# Fitting a nanobody to a YbjN domain protein

The nanobody covers a stretch of β-sheet and adjoining loops on the YbjN domain-containing protein of Dysgonomonas capnocytophagoides, a surface with aromatic, aliphatic and polar side chains. All structures and outcomes here are computed predictions, with no binding measurements behind them.

Target sequence: MDILESCINYLTDRNIPVTSNNKGTYFEFEGISFYLVYPFEGGQIIQIFACDVLKLNKRNRTKALWVINKLNCDMNYANIKIGILDFHVLVFSEAVISDESDVGQLSTLTVSMHKAITEIRKQMKRRRGKKRRVIKE

Starting nanobody: EVQLVESGGGLVQPGGSLTLSCAASGFTVSSYSMAWYRQAPGKKRELVAGIAVFGRIKYMDSVKGRFTISRDNAKNSVYLQMNSLRAEDTAVYYCAARYLFSGKLDYWGQGTLVTVSS

Modelled complex:
């Protein structure tokens, strides 16, 4: 079973175009680009990444880390992860694909990731540049 | 200039151990999926072990429990600890790197020979 090809066919069968070139394999969903990453040839793991989420700088880094921690701790987002690579916030997840019936996880993960990205952007706008709150205990 | 340089191969007896090292230059291993592949004479190259950007590790079934892959971002290096070596582990071992979003494998080392002599 060619896992990457199966994932591409799943998406194209649902009228979601997939681009494959030297920059990667990706599709667009609700205004966000999602990358399919097959990290090990011969493996059964497909990963999904969204990398156009937020760029870190000195002004937003502390707030961004708190937002990331909040969502990573929120069990409503338990099926996705949020991380940082090269000063960029990434939202990502993975699926184990043993047969064709597992490929449907792509839809669930993509929707969950999109919701997380939307929430990150909302939280960063609401509190960006404002005074930090005093934590009451 | 990008390079992957393997070292640590050699001749060992069955049951012995070796540590392979892969030193990377010209790029940061933290942004790459790193893997060890091997190729025995007359056989296709096969994945031995891999470690992805955010730490997902995969081993081929025949090496599970005997081999351990690790990554040291500070030394920009990847290692393969090989224990309980068997004759069928004899092969040229290659370090490979793929950028997180690349559609193809980006870089390969020249390989290091491991010989397990019965």

Numbering runs sequentially along each chain, without an antibody scheme. Initially, the binder's CDR2 spans target Phe40, Phe49 and Glu94, while CDR3 lies against target Tyr35, Val37 and Cys51. Each design is built on and compared with the best so far, called the parent.

## 1. S102G and K104T

Once S102G and K104T are introduced, the predicted interaction strengthens greatly, and both replacements are kept. Binder Gly102 grazes target Asn22 and Gly24, as serine does, while Thr104 gains a faint contact with target Leu4. These contacts hardly explain the gain, though glycine may let CDR3 bend more comfortably.

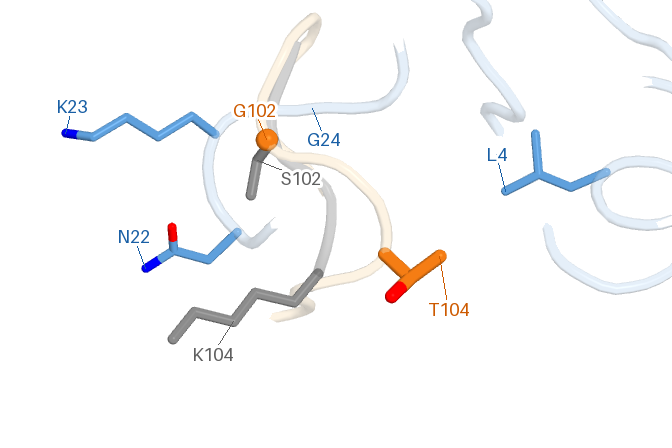
S102G and K104T, old side chains gray and new orange, with target Leu4, Asn22, Lys23 and Gly24 in blue. Dashes in these pictures mark polar contacts in a single prediction; the description keeps to bonds found in a majority of the models.

## 2. K58Y

With K58Y, the modelled complex seems more tightly bound, making this the parent. The binder's lysine touches target Phe40 and Ile45, whereas tyrosine keeps only Phe40. An aromatic ring plausibly suits that phenylalanine better than a flexible, charged chain.

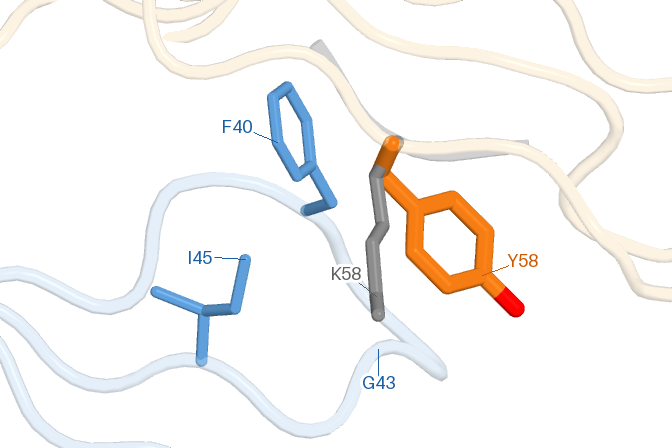
K58Y beside target Phe40, Gly43 and Ile45.

## 3. S33T, F101L, G102S and G103R

The predicted affinity of the S33T, F101L, G102S and G103R variant is maintained, so the parent stays. Binder Leu101 still meets target Tyr35, Phe49 and Cys51 but loses phenylalanine's backbone hydrogen bond to target Gly24. Binder Arg103 adds a hydrogen bond to target Ser20, so gains and losses may cancel.

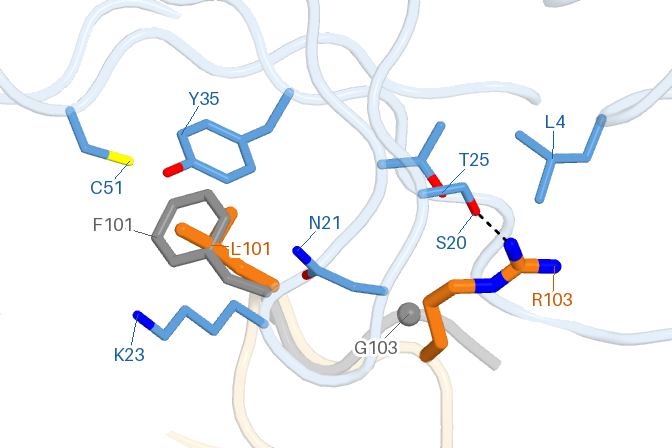
F101L and G103R near target Ser20, Tyr35 and Cys51.

## 4. L100Y, F101L and L105Y

By the model's reckoning, the L100Y, F101L and L105Y design binds about as well as the parent, which stays. Binder position 100 trades target Val37 for Leu85 and Leu90 while keeping Phe49. Binder Tyr105 gains a hydrogen bond to the target's Pro39 backbone, perhaps offset by position 101 again losing its bond to target Gly24.

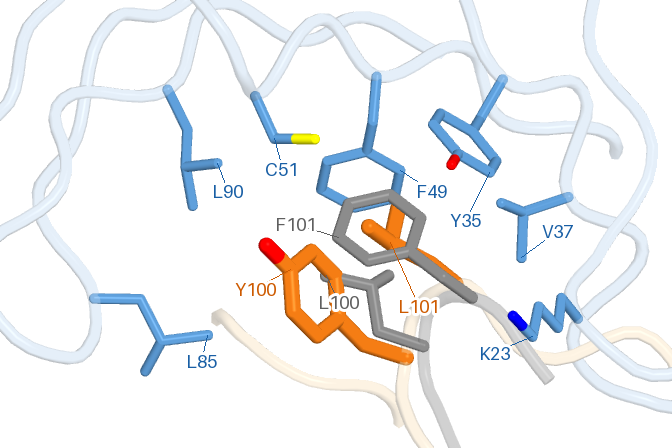
F101L and L100Y among target Tyr35, Phe49, Leu85 and Leu90.

## 5. V29F, S33T, L100Y and F101L

In this model, V29F, S33T, L100Y and F101L appear to leave the nanobody better at binding, and all carry forward. Binder Tyr100 and Leu101 cover the same hydrophobic patch as in design 4. Binder Thr33 keeps target Phe40 but loses Pro39.

Only V29F is previously untried, yet neither side chain there steadily touches the target. It might support CDR1 from within, but no design isolates it.

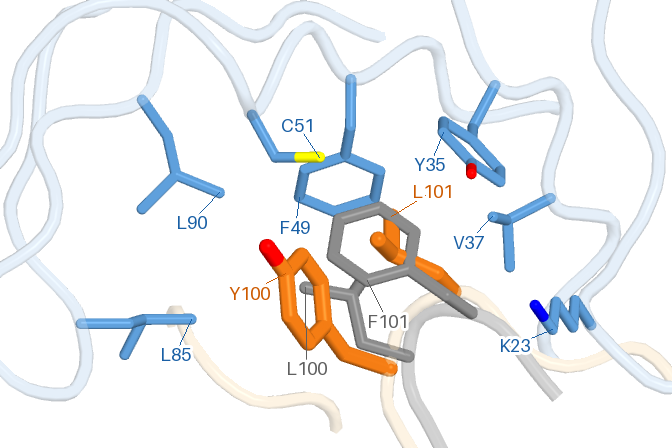
F101L and L100Y with target Tyr35, Phe49, Cys51 and Leu85.

## 6. R98L, G103R and L105Y

Together, R98L, G103R and L105Y boost predicted affinity, giving a new parent. Binder Arg98's hydrogen bond to the target's Pro39 backbone gives way to nonpolar contact between Leu98 and that proline. Binder Tyr105 now supplies the backbone bond, and Arg103 reaches target Ser20.

G103R and L105Y each appear in earlier neutral designs, so the benefit may depend on this division of labour.

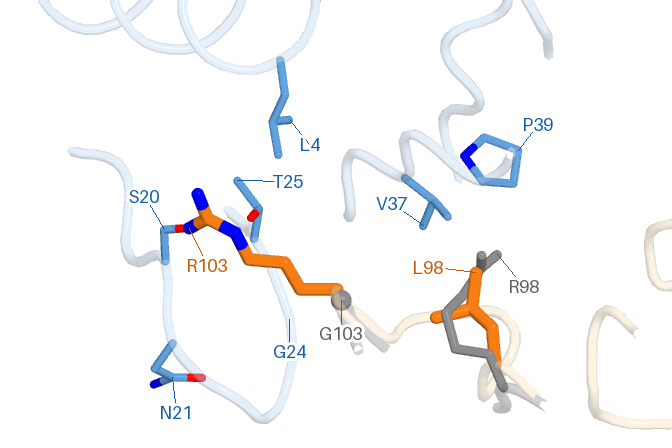
G103R and R98L near target Ser20, Val37 and Pro39.

## 7. R56K and Y105W

Once R56K and Y105W are introduced, the predicted interaction weakens, and both are dropped. Binder Lys56 preserves arginine's salt bridge to target Glu94. Binder Trp105, lacking tyrosine's hydroxyl, loses the hydrogen bond to target Pro39, and Leu98 slips off that proline too. This disturbance is the likelier cause, although the replacements are not tested separately.

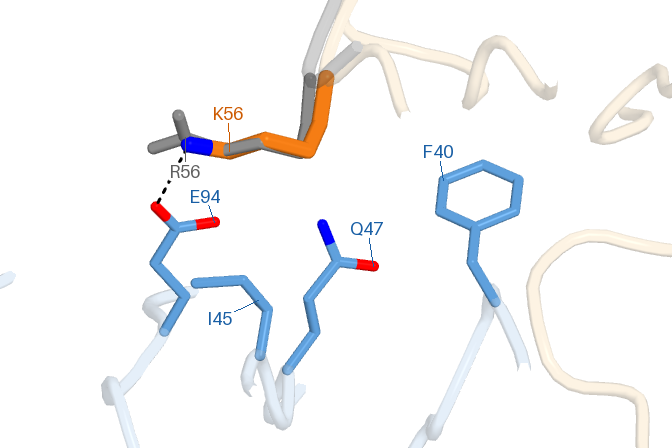
R56K with target Phe40, Ile45, Gln47 and Glu94.

## 8. G50A and R103K

With G50A and R103K, the modelled complex seems just as tightly bound, and the parent stays. Binder Ala50 gains contact with target Phe40 as binder Thr33 loses it, possibly an even trade. Lysine preserves arginine's hydrogen bond to target Ser20.

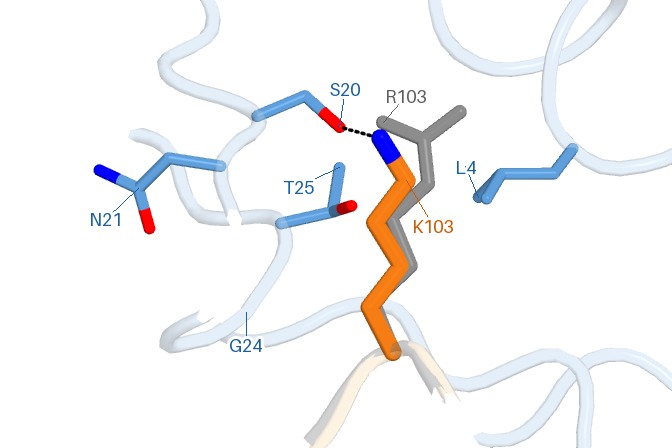
R103K beside target Ser20, Asn21 and Gly24.

## 9. A52Q

The A52Q variant's predicted affinity decreases, so alanine stays. Where alanine only brushes target Phe40 and Gln47, glutamine presses against target Pro39 and Phe40 and hydrogen-bonds to Gln47. However, binder Val53 loses target Phe49, and binder Tyr58 loses target Gly42. The longer side chain may win its contacts by displacing the rest of CDR2.

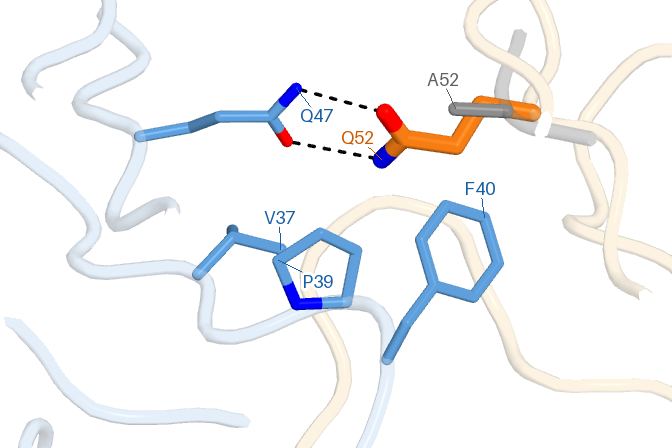
A52Q among target Val37, Pro39, Phe40 and Gln47.

## 10. I51V

By the model's reckoning, the I51V variant is as good a binder as the parent, which is retained. Both side chains merely skim target Phe40, so shortening this one probably costs little.

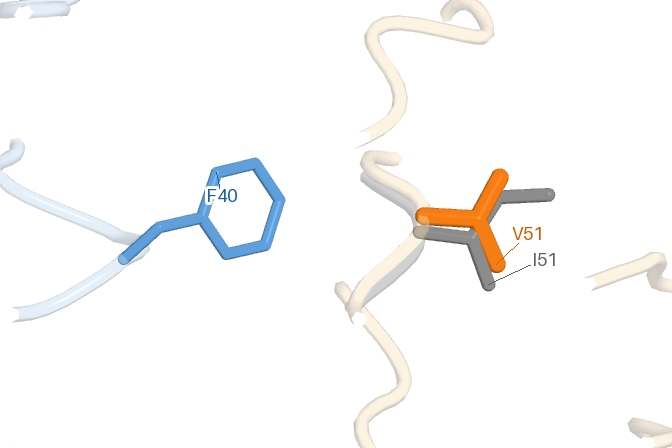
I51V near target Phe40.

## 11. F54I, Y100L, R103G and Y105P

In this model, F54I, Y100L, R103G and Y105P appear to leave the nanobody far worse at binding, and none is kept. The binder cannot be placed reliably, so its new contacts are unknown.

In the parent, binder Phe54 and Tyr100 share target Phe49, Leu85 and Leu90, while Arg103 and Tyr105 donate hydrogen bonds to the target. Removing these rings and donors together may be too much, and proline could also distort CDR3.

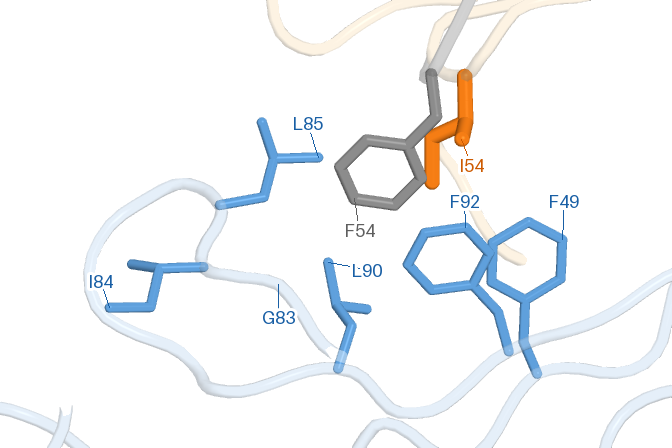
F54I with target Phe49, Leu85, Leu90 and Phe92.

## 12. R103K

The R103K replacement alone spares predicted affinity, leaving the parent in place. Both side chains hydrogen-bond to target Ser20, suggesting that either long donor serves.

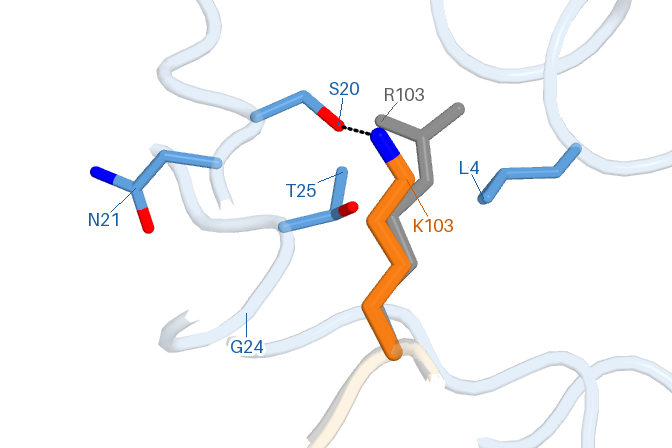
R103K with target Leu4, Ser20 and Thr25.

## 13. Y100I

Once Y100I is introduced, the predicted interaction persists essentially unaltered, and tyrosine stays. Isoleucine holds target Phe49 and Leu85 but loses Leu90. Hydrophobic coverage appears sufficient here, even without a ring.

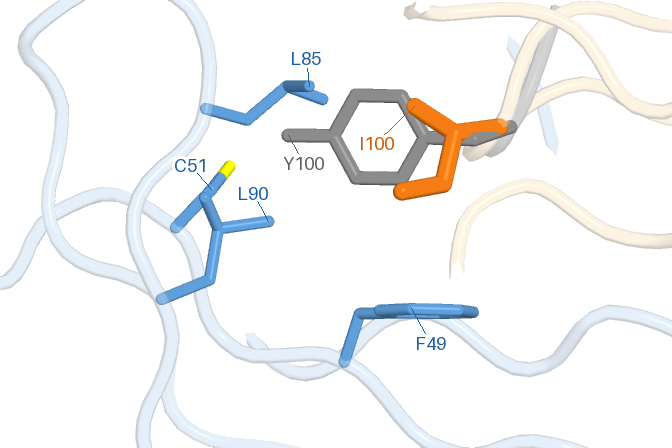
Y100I among target Phe49, Cys51, Leu85 and Leu90.

## 14. G50F and R103K

With G50F and R103K, the modelled complex seems far more loosely bound, and the design is discarded. Since R103K alone is neutral, G50F is implicated. The new ring reaches target Pro39 and Phe40, but binder Thr33, Leu47 and Val53 lose target Phe40, Glu41 and Phe49, respectively. A space that accepts alanine is probably wedged open by phenylalanine.

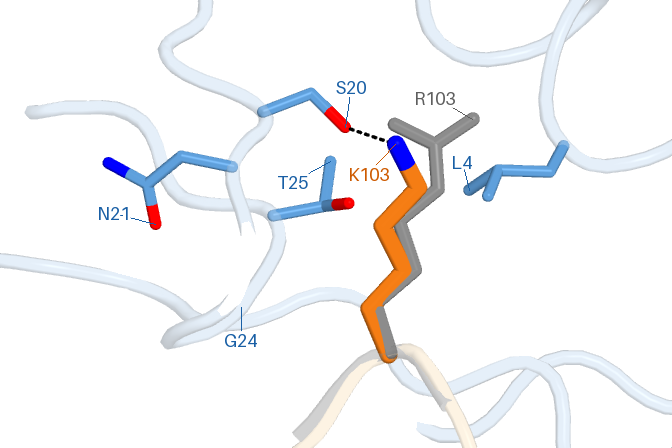
R103K near target Ser20, Gly24 and Thr25.

## 15. S30Y, Y58T and L101E

The predicted affinity of the S30Y, Y58T and L101E variant decreases, so the parent stands. Binder Tyr30 gains a hydrogen bond to target Asp86, but Thr58 lacks tyrosine's reach to target Gly42, Gly43 and the Glu41 backbone. Binder Glu101 loses target Phe49 and brings charge to a hydrophobic patch. Either loss could outweigh the new bond.

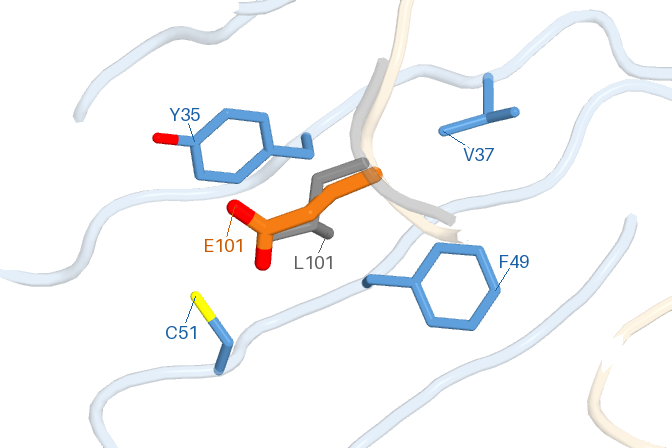
L101E among target Tyr35, Val37, Phe49 and Cys51.

## 16. S31M, G50N and Y58I

By the model's reckoning, the S31M, G50N and Y58I design is a much weaker binder than the parent, which stays. Binder Met31 touches target Asp86, and Asn50 hydrogen-bonds to the target's Pro39 backbone, but Ile58 loses the bond to target Glu41. Binder Thr33, Leu47 and Val53 lose the same contacts as in design 14, suggesting crowding at position 50 without proving it.

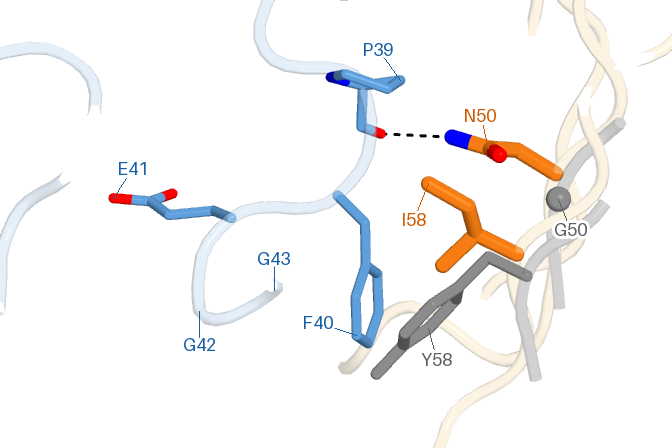
Y58I and G50N along the target loop from Pro39 to Gly43.

## What this target wants

Design 6 is the overall best, with a confidently modelled interface and far better predicted binding than the start. It carries V29F, S33T, K58Y, R98L, L100Y, F101L, S102G, G103R, K104T and L105Y.

Final nanobody: EVQLVESGGGLVQPGGSLTLSCAASGFTFSSYTMAWYRQAPGKKRELVAGIAVFGRIYYMDSVKGRFTISRDNAKNSVYLQMNSLRAEDTAVYYCAALYYLGRTYDYWGQGTLVTVSS

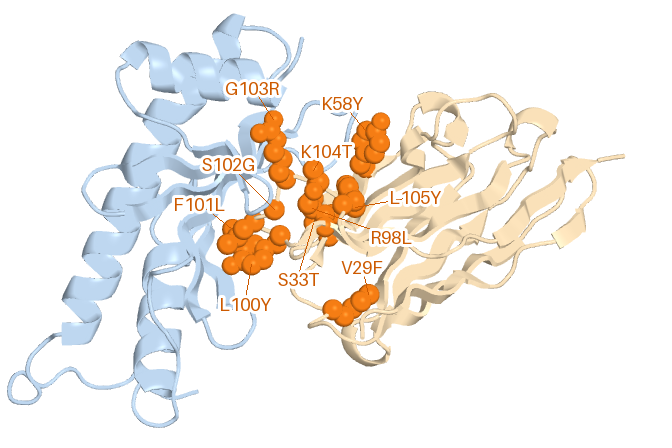
The final complex, target pale blue and binder pale orange, with changed side chains as orange spheres.

The predictions favor hydrophobic cover around target Phe49, supplied by binder Val53, Phe54, Leu101 and tyrosine or isoleucine at 100. Along the target's Pro39 to Gly43 loop, they favor binder Leu98 with hydrogen-bonding tyrosines at 58 and 105. Binder Arg56 pairs with target Glu94, and arginine or lysine at binder position 103 serves target Ser20.

They also favor keeping binder positions 50 and 52 small, since larger side chains there make new contacts while their neighbors lose old ones. Charge at binder position 101 and replacing Tyr58 or Tyr105 look best avoided too, though that evidence comes only from combined replacements.